Target, peptidase C26 from Chloroflexota: MRPLIGIPCHAGVGAESDRPIFYNNIAYIRAVEAAGGVPILIPILDDLAGLQTLLPRLDGLLLSGGIDLHPRHYNEEPHPMLGKTNPQLDDLELELVRWVVRENLPTIGICRGMQMLNVALGGSLYQDLEAQYPQSLKHPNWELPRNQIVHRINVQEESRMATILGKYDLGVNSLHHQAVKEPGSGVIISGRAEDGVAELLEIPDHRFMLAAQCHPEEIWNDEPAWKNLFGAFIEECSQPVVKQLHAMDTVLEVSARTA

Starting binder, a nanobody: EVQLVESGGGQVETGGSLRLSCQASGSTFSKSNMAWFRQRPGKEREFVATISSKSRFITYGSSVKGRFTISRDNAKSTVYLQMNSLKPEDTAVYYCYAFSPRGESWGQGTQVTVSS

In silico complex, binder last:
């Protein structure tokens, strides 16, 4: 049976009606389907207790790109360049991370999703790279096609990400103005851009928890290394769940108390 | 929330120059990245130039690099496009575009016509 992959929604408005909607981009759906998974969107619930019904039915989680995380989750005041935030989305995704850590459920994070995994584990973010990181390359390229390659990343040789991607250097798209600053507990930065900005992360003590700051869902069709990432993720989601009751549970409990 | 009004378009001979201006209204210009796009007759809208909110990053489309210069004046909430060595292929409606993590906005466009 094909694994069921949960993908949290974002909030928005209908194109013609201004009515509130929940949605996510088609590219995430297509990437999961092409790799052999069944995607399902998770709405931003008013009552998170409803996740108790949903979560046991998932075989994996994909945390997508999106708007900024609120800096209160890493004990900072908002920077003037902070973009839009959504407290309900932050609460939903933090609860989802707590659950996938506790249940040892395979997880992939993309862009915001990478940042969310880091913050949930006690790390922090640069709130705006242009203002806060003088040596940064141009990372927000929202004026260009989403699949345009704009810079390169180096992948750490002994990382799980290197094994999966099969490369130590590759070109990526870039559609973000925030980035990981301090890694969370148990987080390994397994890839960096030429300017030192964190671009890949992994949590080695977890069954499968990997993330990319770029948007693999927009470029996997042209770069086989990203097909390998989605393939490895779905293959892991097809295996029985193995709970982890060790150090990761302790890290999650600390992050939850500070949130 | 940002409203953009382009000006400075018109007709010019091949080899000539024009300077486009884009006046922004609203409170967030200094936090926005600014760009110019154009739509040539019978073509899809294409990227021309971008300048980041702090002017750290400036990028040009390959067809205009070396001939066009984007700049901004945050005190006047204005972005400019200096167009030199104009060619008939530069004939298009030019659009100002503002974008940031908080949203995006388009201007109404201004016509540039380059005669042979």
């Amino acid at each position: 049976m094909r694994p069921l992959i949960g993908i949290p929604c974002h909030a928005g408005v209908g194109a013609e009606s201004d009515r509130p909607i929940f949605y996510n981009n088609i590219a995430y759906i297509r990437a999961v389907e092409a790799a052999g998974g069944v995607p399902i969107l998770i709405p931003i619930l008013d009552d998170l207790a409803g996740l108790q019904t949903l979560l046991p039915r998932l075989d994996g989680l994909l945390l997508s790109g999106g708007i900024d995380l609120h800096p209160r989750h890493y004990n900072e005041e908002p920077h003037p360049m902070l973009g839009k935030t959504n407290p309900q989305l932050d609460d939903l995704e933090l609860e989802l991370v707590r659950w996938v850590v506790r249940e040892n459920l395979p997880t992939i994070g993309i862009c915001r999703g990478m940042q969310m995994l880091n913050v949930a584990l006690g790390g922090s973010l640069y709130q705006d790279l242009e203002a806060q990181y003088p040596q940064s390359l141009k990372h927000p390229n929202w004026e260009l096609p989403r699949n345009q390659i704009v810079h390169r990343i180096n992948v750490q040789e002994e990382s799980r990400m290197a094994t999966i991607l099969g490369k130590y250097d590759l070109g990526v798209n870039s559609l973000h103005h925030q980035a990981v600053k301090e890694p969370g507990s148990g987080v390994i930065i397994s890839g960096r851009a030429e300017d030192g900005v964190a671009e890949l992360l992994e949590i080695p003590d977890h069954r499968f928890m990997l993330a990319a700051q770029c948007h693999p869902e927009e470029i996997w069709n042209d770069e086989p290394a990203w097909k390998n990432l989605f393939g490895a993720f779905i293959e892991e989601c097809s295996q029985p769940v193995v709970k982890q009751l060790h150090a990761m549970d302790t890290v999650l409990e600390v992050s939850a108390r500070t949130a | 929330e940002v409203q953009l009004v382009e000006s400075g378009g018109g007709q010019v001979e091949t080899g000539g120059s024009l300077r486009l201006s884009c006046q922004a209204s609203g409170s967030t210009f200094s936090k926005s990245n600014m760009a110019w796009f154009r739509q040539r007759p019978g073509k899809e809208r294409e990227f021309v130039a971008t300048i980041s909110s702090k002017s750290r990053f400036i990028t040009y489309g390959s067809s205009v690099k070396g001939r066009f210069t984007i700049s901004r004046d945050n005190a006047k909430s204005t972005v400019y496009l200096q167009m030199n060595s104009l060619k008939p292929e530069d004939t298009a409606v030019y659009y100002c575009y503002a974008f940031s993590p908080r949203g995006e906005s388009w201007g109404q466009g201004t016509q540039v016509t380059v005669s042979s």

The site consisted mainly of two target stretches, P80 to K84 and L129 to E143, lying in loops except for the helical L129 to A131. All three binder CDRs and part of the framework made contact. Numbering is sequential along each chain and follows no antibody scheme. All structures, and whether each edit helped or hurt binding, were computed predictions that no measurement confirmed.

## Variant 1: S30→F

Binder S30, in CDR1, had no stable contact with the target. The variant ranked higher and became the incumbent, the design on which further edits were made. F30 only grazed target M81. A little extra hydrophobic burial may have helped, though so light a contact was thin evidence.

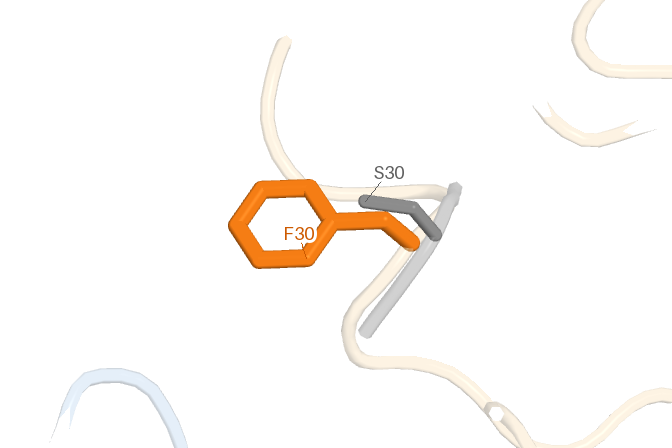
S30→F, with the old side chain gray and the new one orange; target residues, blue in close-ups, were too distant to draw here. Dashes in these pictures mark polar contacts in a single prediction; only those that persist from model to model count as bonds in the text.

## Variant 2: K54→H + R102→F

In CDR2, K54 lay against target E130 and A131, its backbone hydrogen-bonded to E130. In CDR3, R102 met target G83 and K84, its backbone bonded to K84. The ranking hardly moved, and the incumbent stayed.

H54 kept the backbone bond and traded A131 for target M81, while F102 moved to target G66 and I67. Elsewhere, binder N33 gained a bond to the target P140 backbone, but framework F37 and F47 left target E143. Gains and losses may have cancelled.

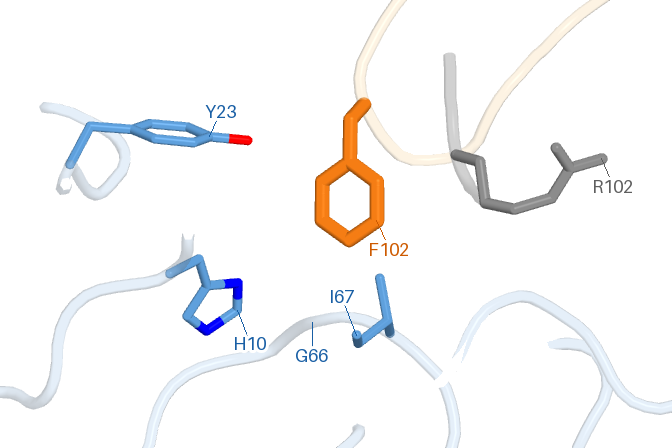
R102→F near target H10, Y23, G66 and I67, with the old binder overlaid on the new pose.

## Variant 3: P101→I

P101 in CDR3 rested against target W142 and H177. With isoleucine, the design ranked far lower and was dropped. It could not be placed reliably on the target. Proline restricts the backbone, so it probably held a loop shape that the branched replacement did not support.

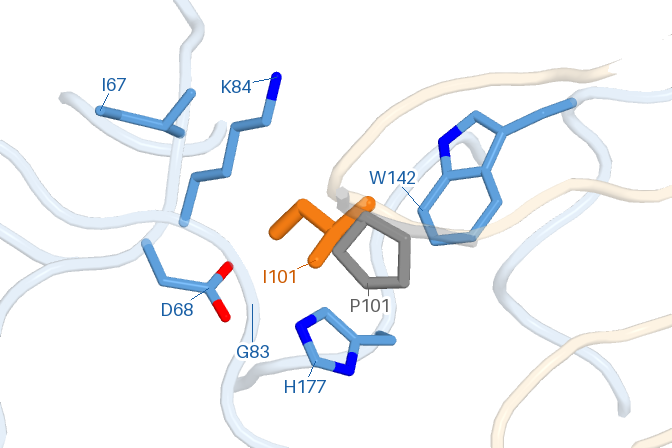
P101→I overlaid on the earlier pose, among target residues including G83, W142 and H177.

## Variant 4: R56→Y

R56 in CDR2 hydrogen-bonded to the target backbone at E130, Y133, P134 and S136, and to the S136 side chain. This variant ranked far lower and was discarded. No trustworthy binding geometry emerged. Arginine's guanidinium can donate hydrogen bonds to several carbonyls at once, a role that a tyrosine hydroxyl presumably could not fill.

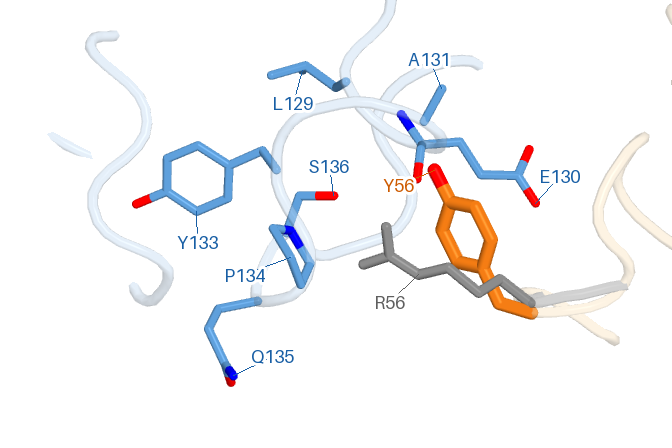
R56→Y overlaid on the earlier pose, beside target residues including E130, Y133, P134 and S136.

## Variant 5: N33→Y + S52→D

N33 in CDR1 brushed target E130 and W142, and S52 in CDR2 hydrogen-bonded to E130. The pair ranked far lower, so neither edit was kept. The binder's placement became uncertain. Aspartate may have repelled E130 where serine had donated a bond, or tyrosine may have crowded the interface; the two effects were not separated.

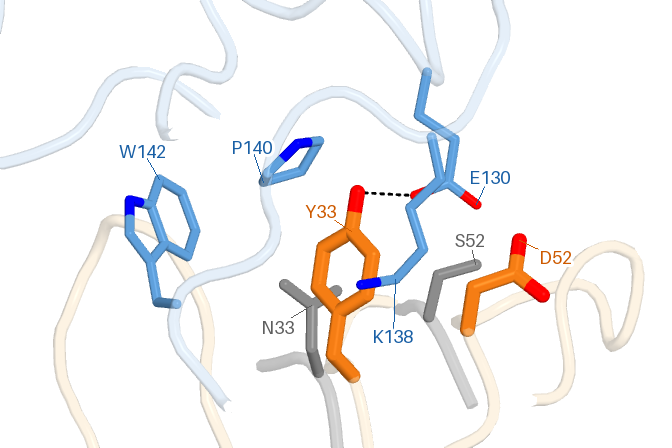
N33→Y + S52→D with target E130, K138, P140 and W142.

## Variant 6: F99→Y

The ring of F99, in CDR3, lay against target W142 and E143. Adding a hydroxyl lowered the rank, and phenylalanine stayed. There was no dependable model of the new contacts. One possibility was that the ring's surroundings offered neither room nor a partner for a polar tip.

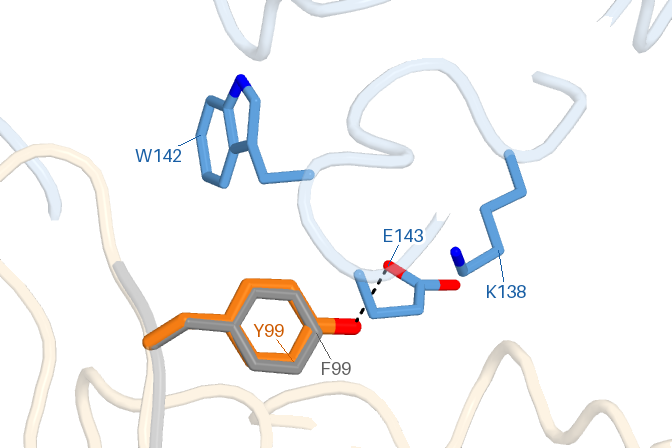
F99→Y with target K138, W142 and E143.

## Variant 7: K54→R + S100→D

Binder K54 contacted target E130 and A131, while S100 in CDR3 only skimmed target W142. The variant ranked about level with the incumbent and was not adopted.

R54 reproduced the lysine's contacts, and D100 found no lasting partner. Binder K31 and N33 gained bonds to the target backbone, but CDR3 lost packing against target G83, E143 and H177, which may have offset them.

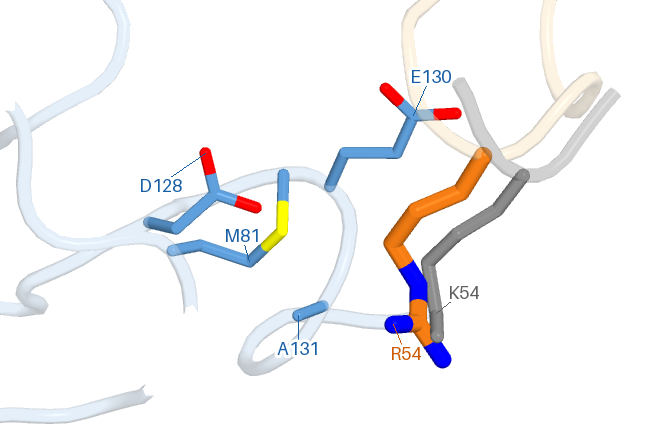
K54→R with target M81, D128, E130 and A131.

## Variant 8: K54→R + S55→E

Binder K54 still sat against target E130 and A131, and its CDR2 neighbour S55 made only glancing contact with E130. Together these edits ranked higher, giving a new incumbent.

Both positions kept essentially the same contacts, which left the gain unexplained. The contrast with variant 7 suggested that the edit accompanying R54 mattered, but S55→E was never tested alone.

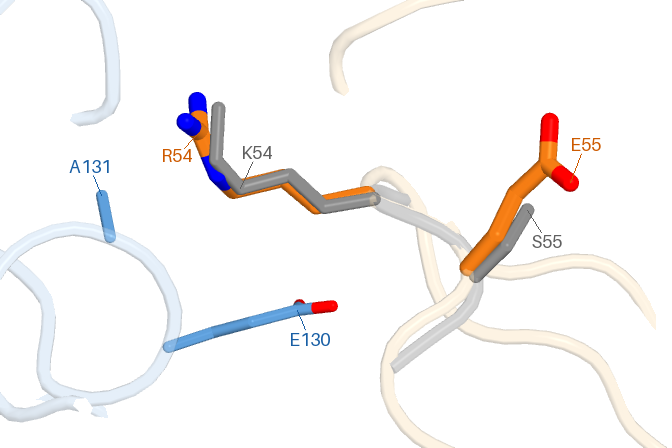
K54→R + S55→E with target E130 and A131.

## Variant 9: F99→W

Binder F99, which spanned target W142 and E143, was given a larger ring. The result ranked lower and was set aside. W99 retained W142 but lost E143. Taken with the tyrosine result, this suggested a space suited to phenylalanine and unreceptive to larger, more polar aromatics.

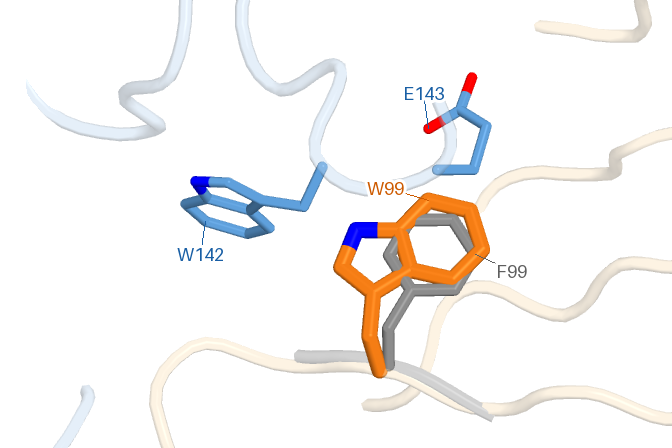
F99→W with target W142 and E143.

## Variant 10: P101→Q + R102→Y

Binder P101 contacted target W142 and H177; binder R102 lay against target G83 and hydrogen-bonded with L82 and K84. The variant ranked lower, leaving the incumbent in place.

Q101 kept W142, Y102 settled against target I67, G83 and K84, and both bonded to target D68. The H177 contact disappeared, as did that between framework F47 and target E143. The new hydrogen bonds apparently did not repay the rearrangement. Losing proline was a plausible cause, given variant 3, but was not isolated here.

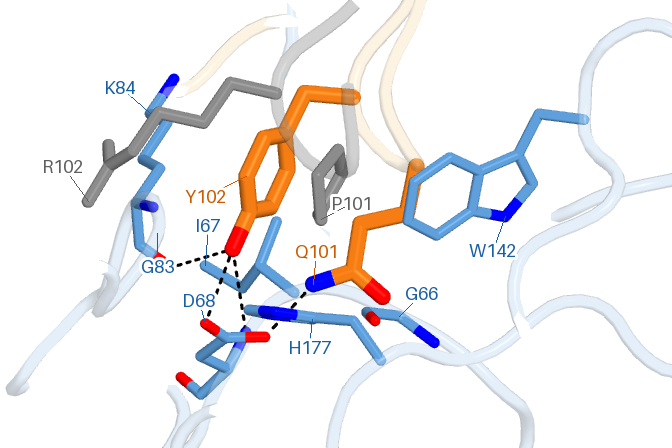
P101→Q + R102→Y near target residues including I67, D68, K84 and W142, with the old binder overlaid on the new pose.

## Variant 11: N33→D + S100→D

Binder N33 and S100 both touched target W142 lightly, and N33 also grazed target E130. The double aspartate ranked higher, and both edits were carried forward.

D33 sat more firmly against W142, despite bringing a negative charge near E130. D100 had no persistent contact, and binder K31 gained a bond to the target L82 backbone. The improved contacts may have outweighed the repulsion, although neither edit could be credited alone.

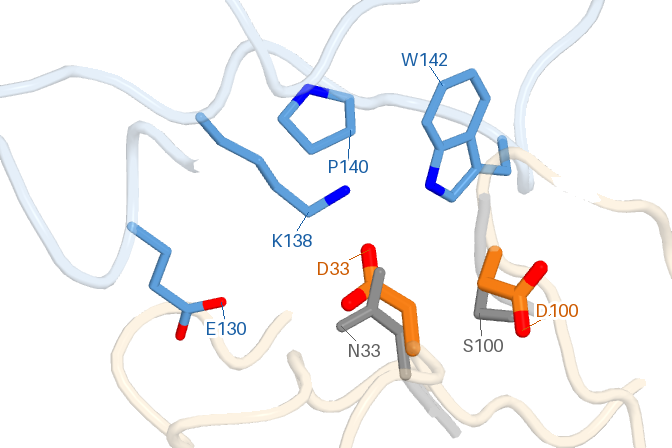
N33→D + S100→D with target E130, K138, P140 and W142.

## Variant 12: R56→W

Binder R56 still held its hydrogen bonds to target E130, Y133, P134 and S136. Tryptophan sent the design far lower in rank and was rejected. The complex could not be modelled with confidence. A rigid indole with a lone donor was probably a poor match for this cluster of acceptors.

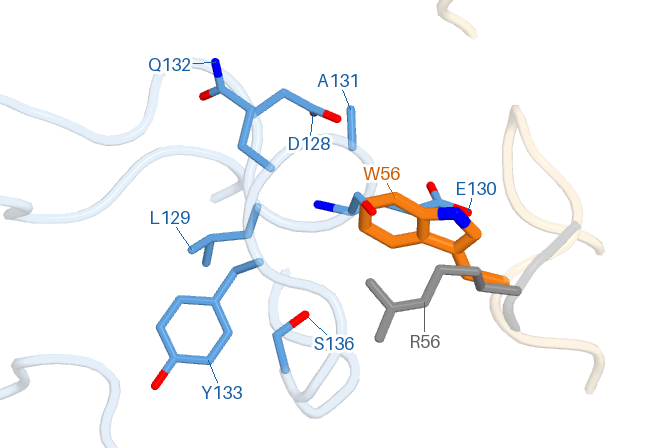
R56→W overlaid on the earlier pose, near target residues including L129, E130, Y133 and S136.

## Variant 13: R54→L

Binder R54 leaned on target E130 and A131 and bonded to E130 through its backbone. The leucine variant ranked higher and took over as incumbent.

L54 preserved those contacts and added target M81; elsewhere, binder R102 came near the like-charged target K84. A backbone bond needs no charged side chain, and leucine likely suited the nonpolar surface of M81 and A131. H54 in variant 2 had also reached M81, but without keeping A131.

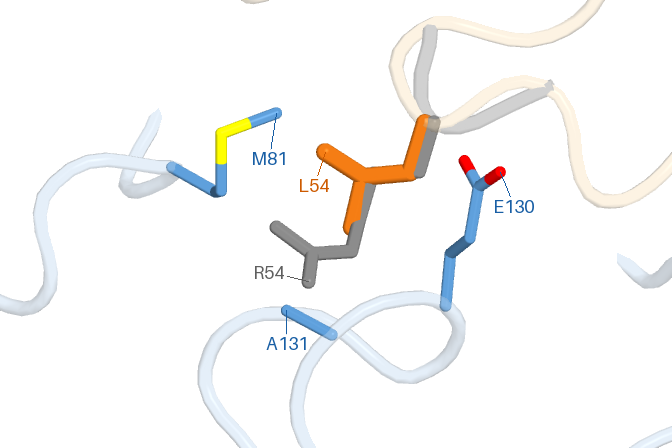
R54→L with target M81, E130 and A131.

## Variant 14: R56→V

Binder R56, bonded along the target backbone between E130 and S136, was shortened to valine. The variant ranked far lower, and arginine was retained. No reliable placement was found. Valine's side chain cannot donate hydrogen bonds, and its small size suggested that bulk alone had not explained the aromatic results.

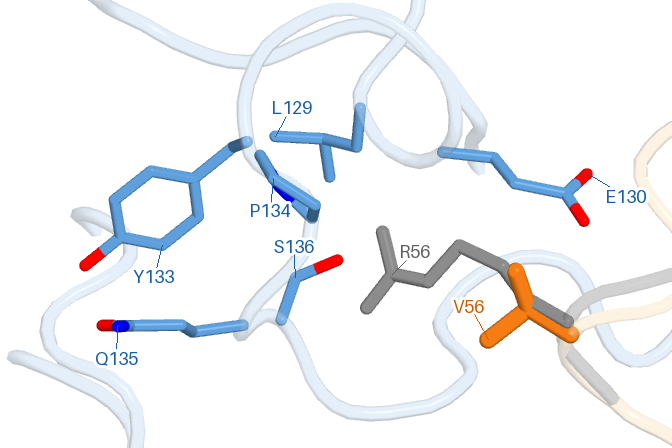
R56→V with target L129, E130, Y133, P134, Q135 and S136.

## Final design

The best design overall was variant 13: EVQLVESGGGQVETGGSLRLSCQASGSTFFKSDMAWFRQRPGKEREFVATISSLERFITYGSSVKGRFTISRDNAKSTVYLQMNSLKPEDTAVYYCYAFDPRGESWGQGTQVTVSS

It carried S30→F + N33→D + K54→L + S55→E + S100→D and ranked far higher than the start. Its interface was predicted with moderate confidence.

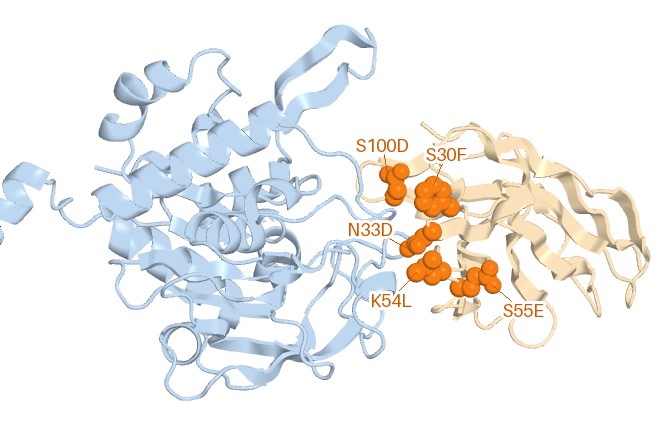
The final complex, with the target pale blue, the binder pale orange and side chains changed from the start as orange spheres.

## What the predictions favored

The predictions favored a CDR2 gathered around target E130, with hydrogen bonds from binder S52, S53 and the backbone of positions 54 to 56. Arginine at binder position 56 was the clearest preference, engaging the target backbone out to S136, while neighbouring F57 covered target L137 and K138.

Target M81 suited hydrophobic partners, supplied by F30 and L54, alongside binder K31 bonding to the target P80 and L82 backbone. Target W142 was met by F99 and by a small polar D33, which hydrogen-bonded to it in the final model. Binder F37, F47 and T50 lay against target E143. Proline was favored at binder position 101, perhaps for loop shape, since it was not among the final contacts.

The binder edits to avoid were aromatic or aliphatic replacements of R56, larger rings at 99, loss of P101, and the combination N33→Y + S52→D.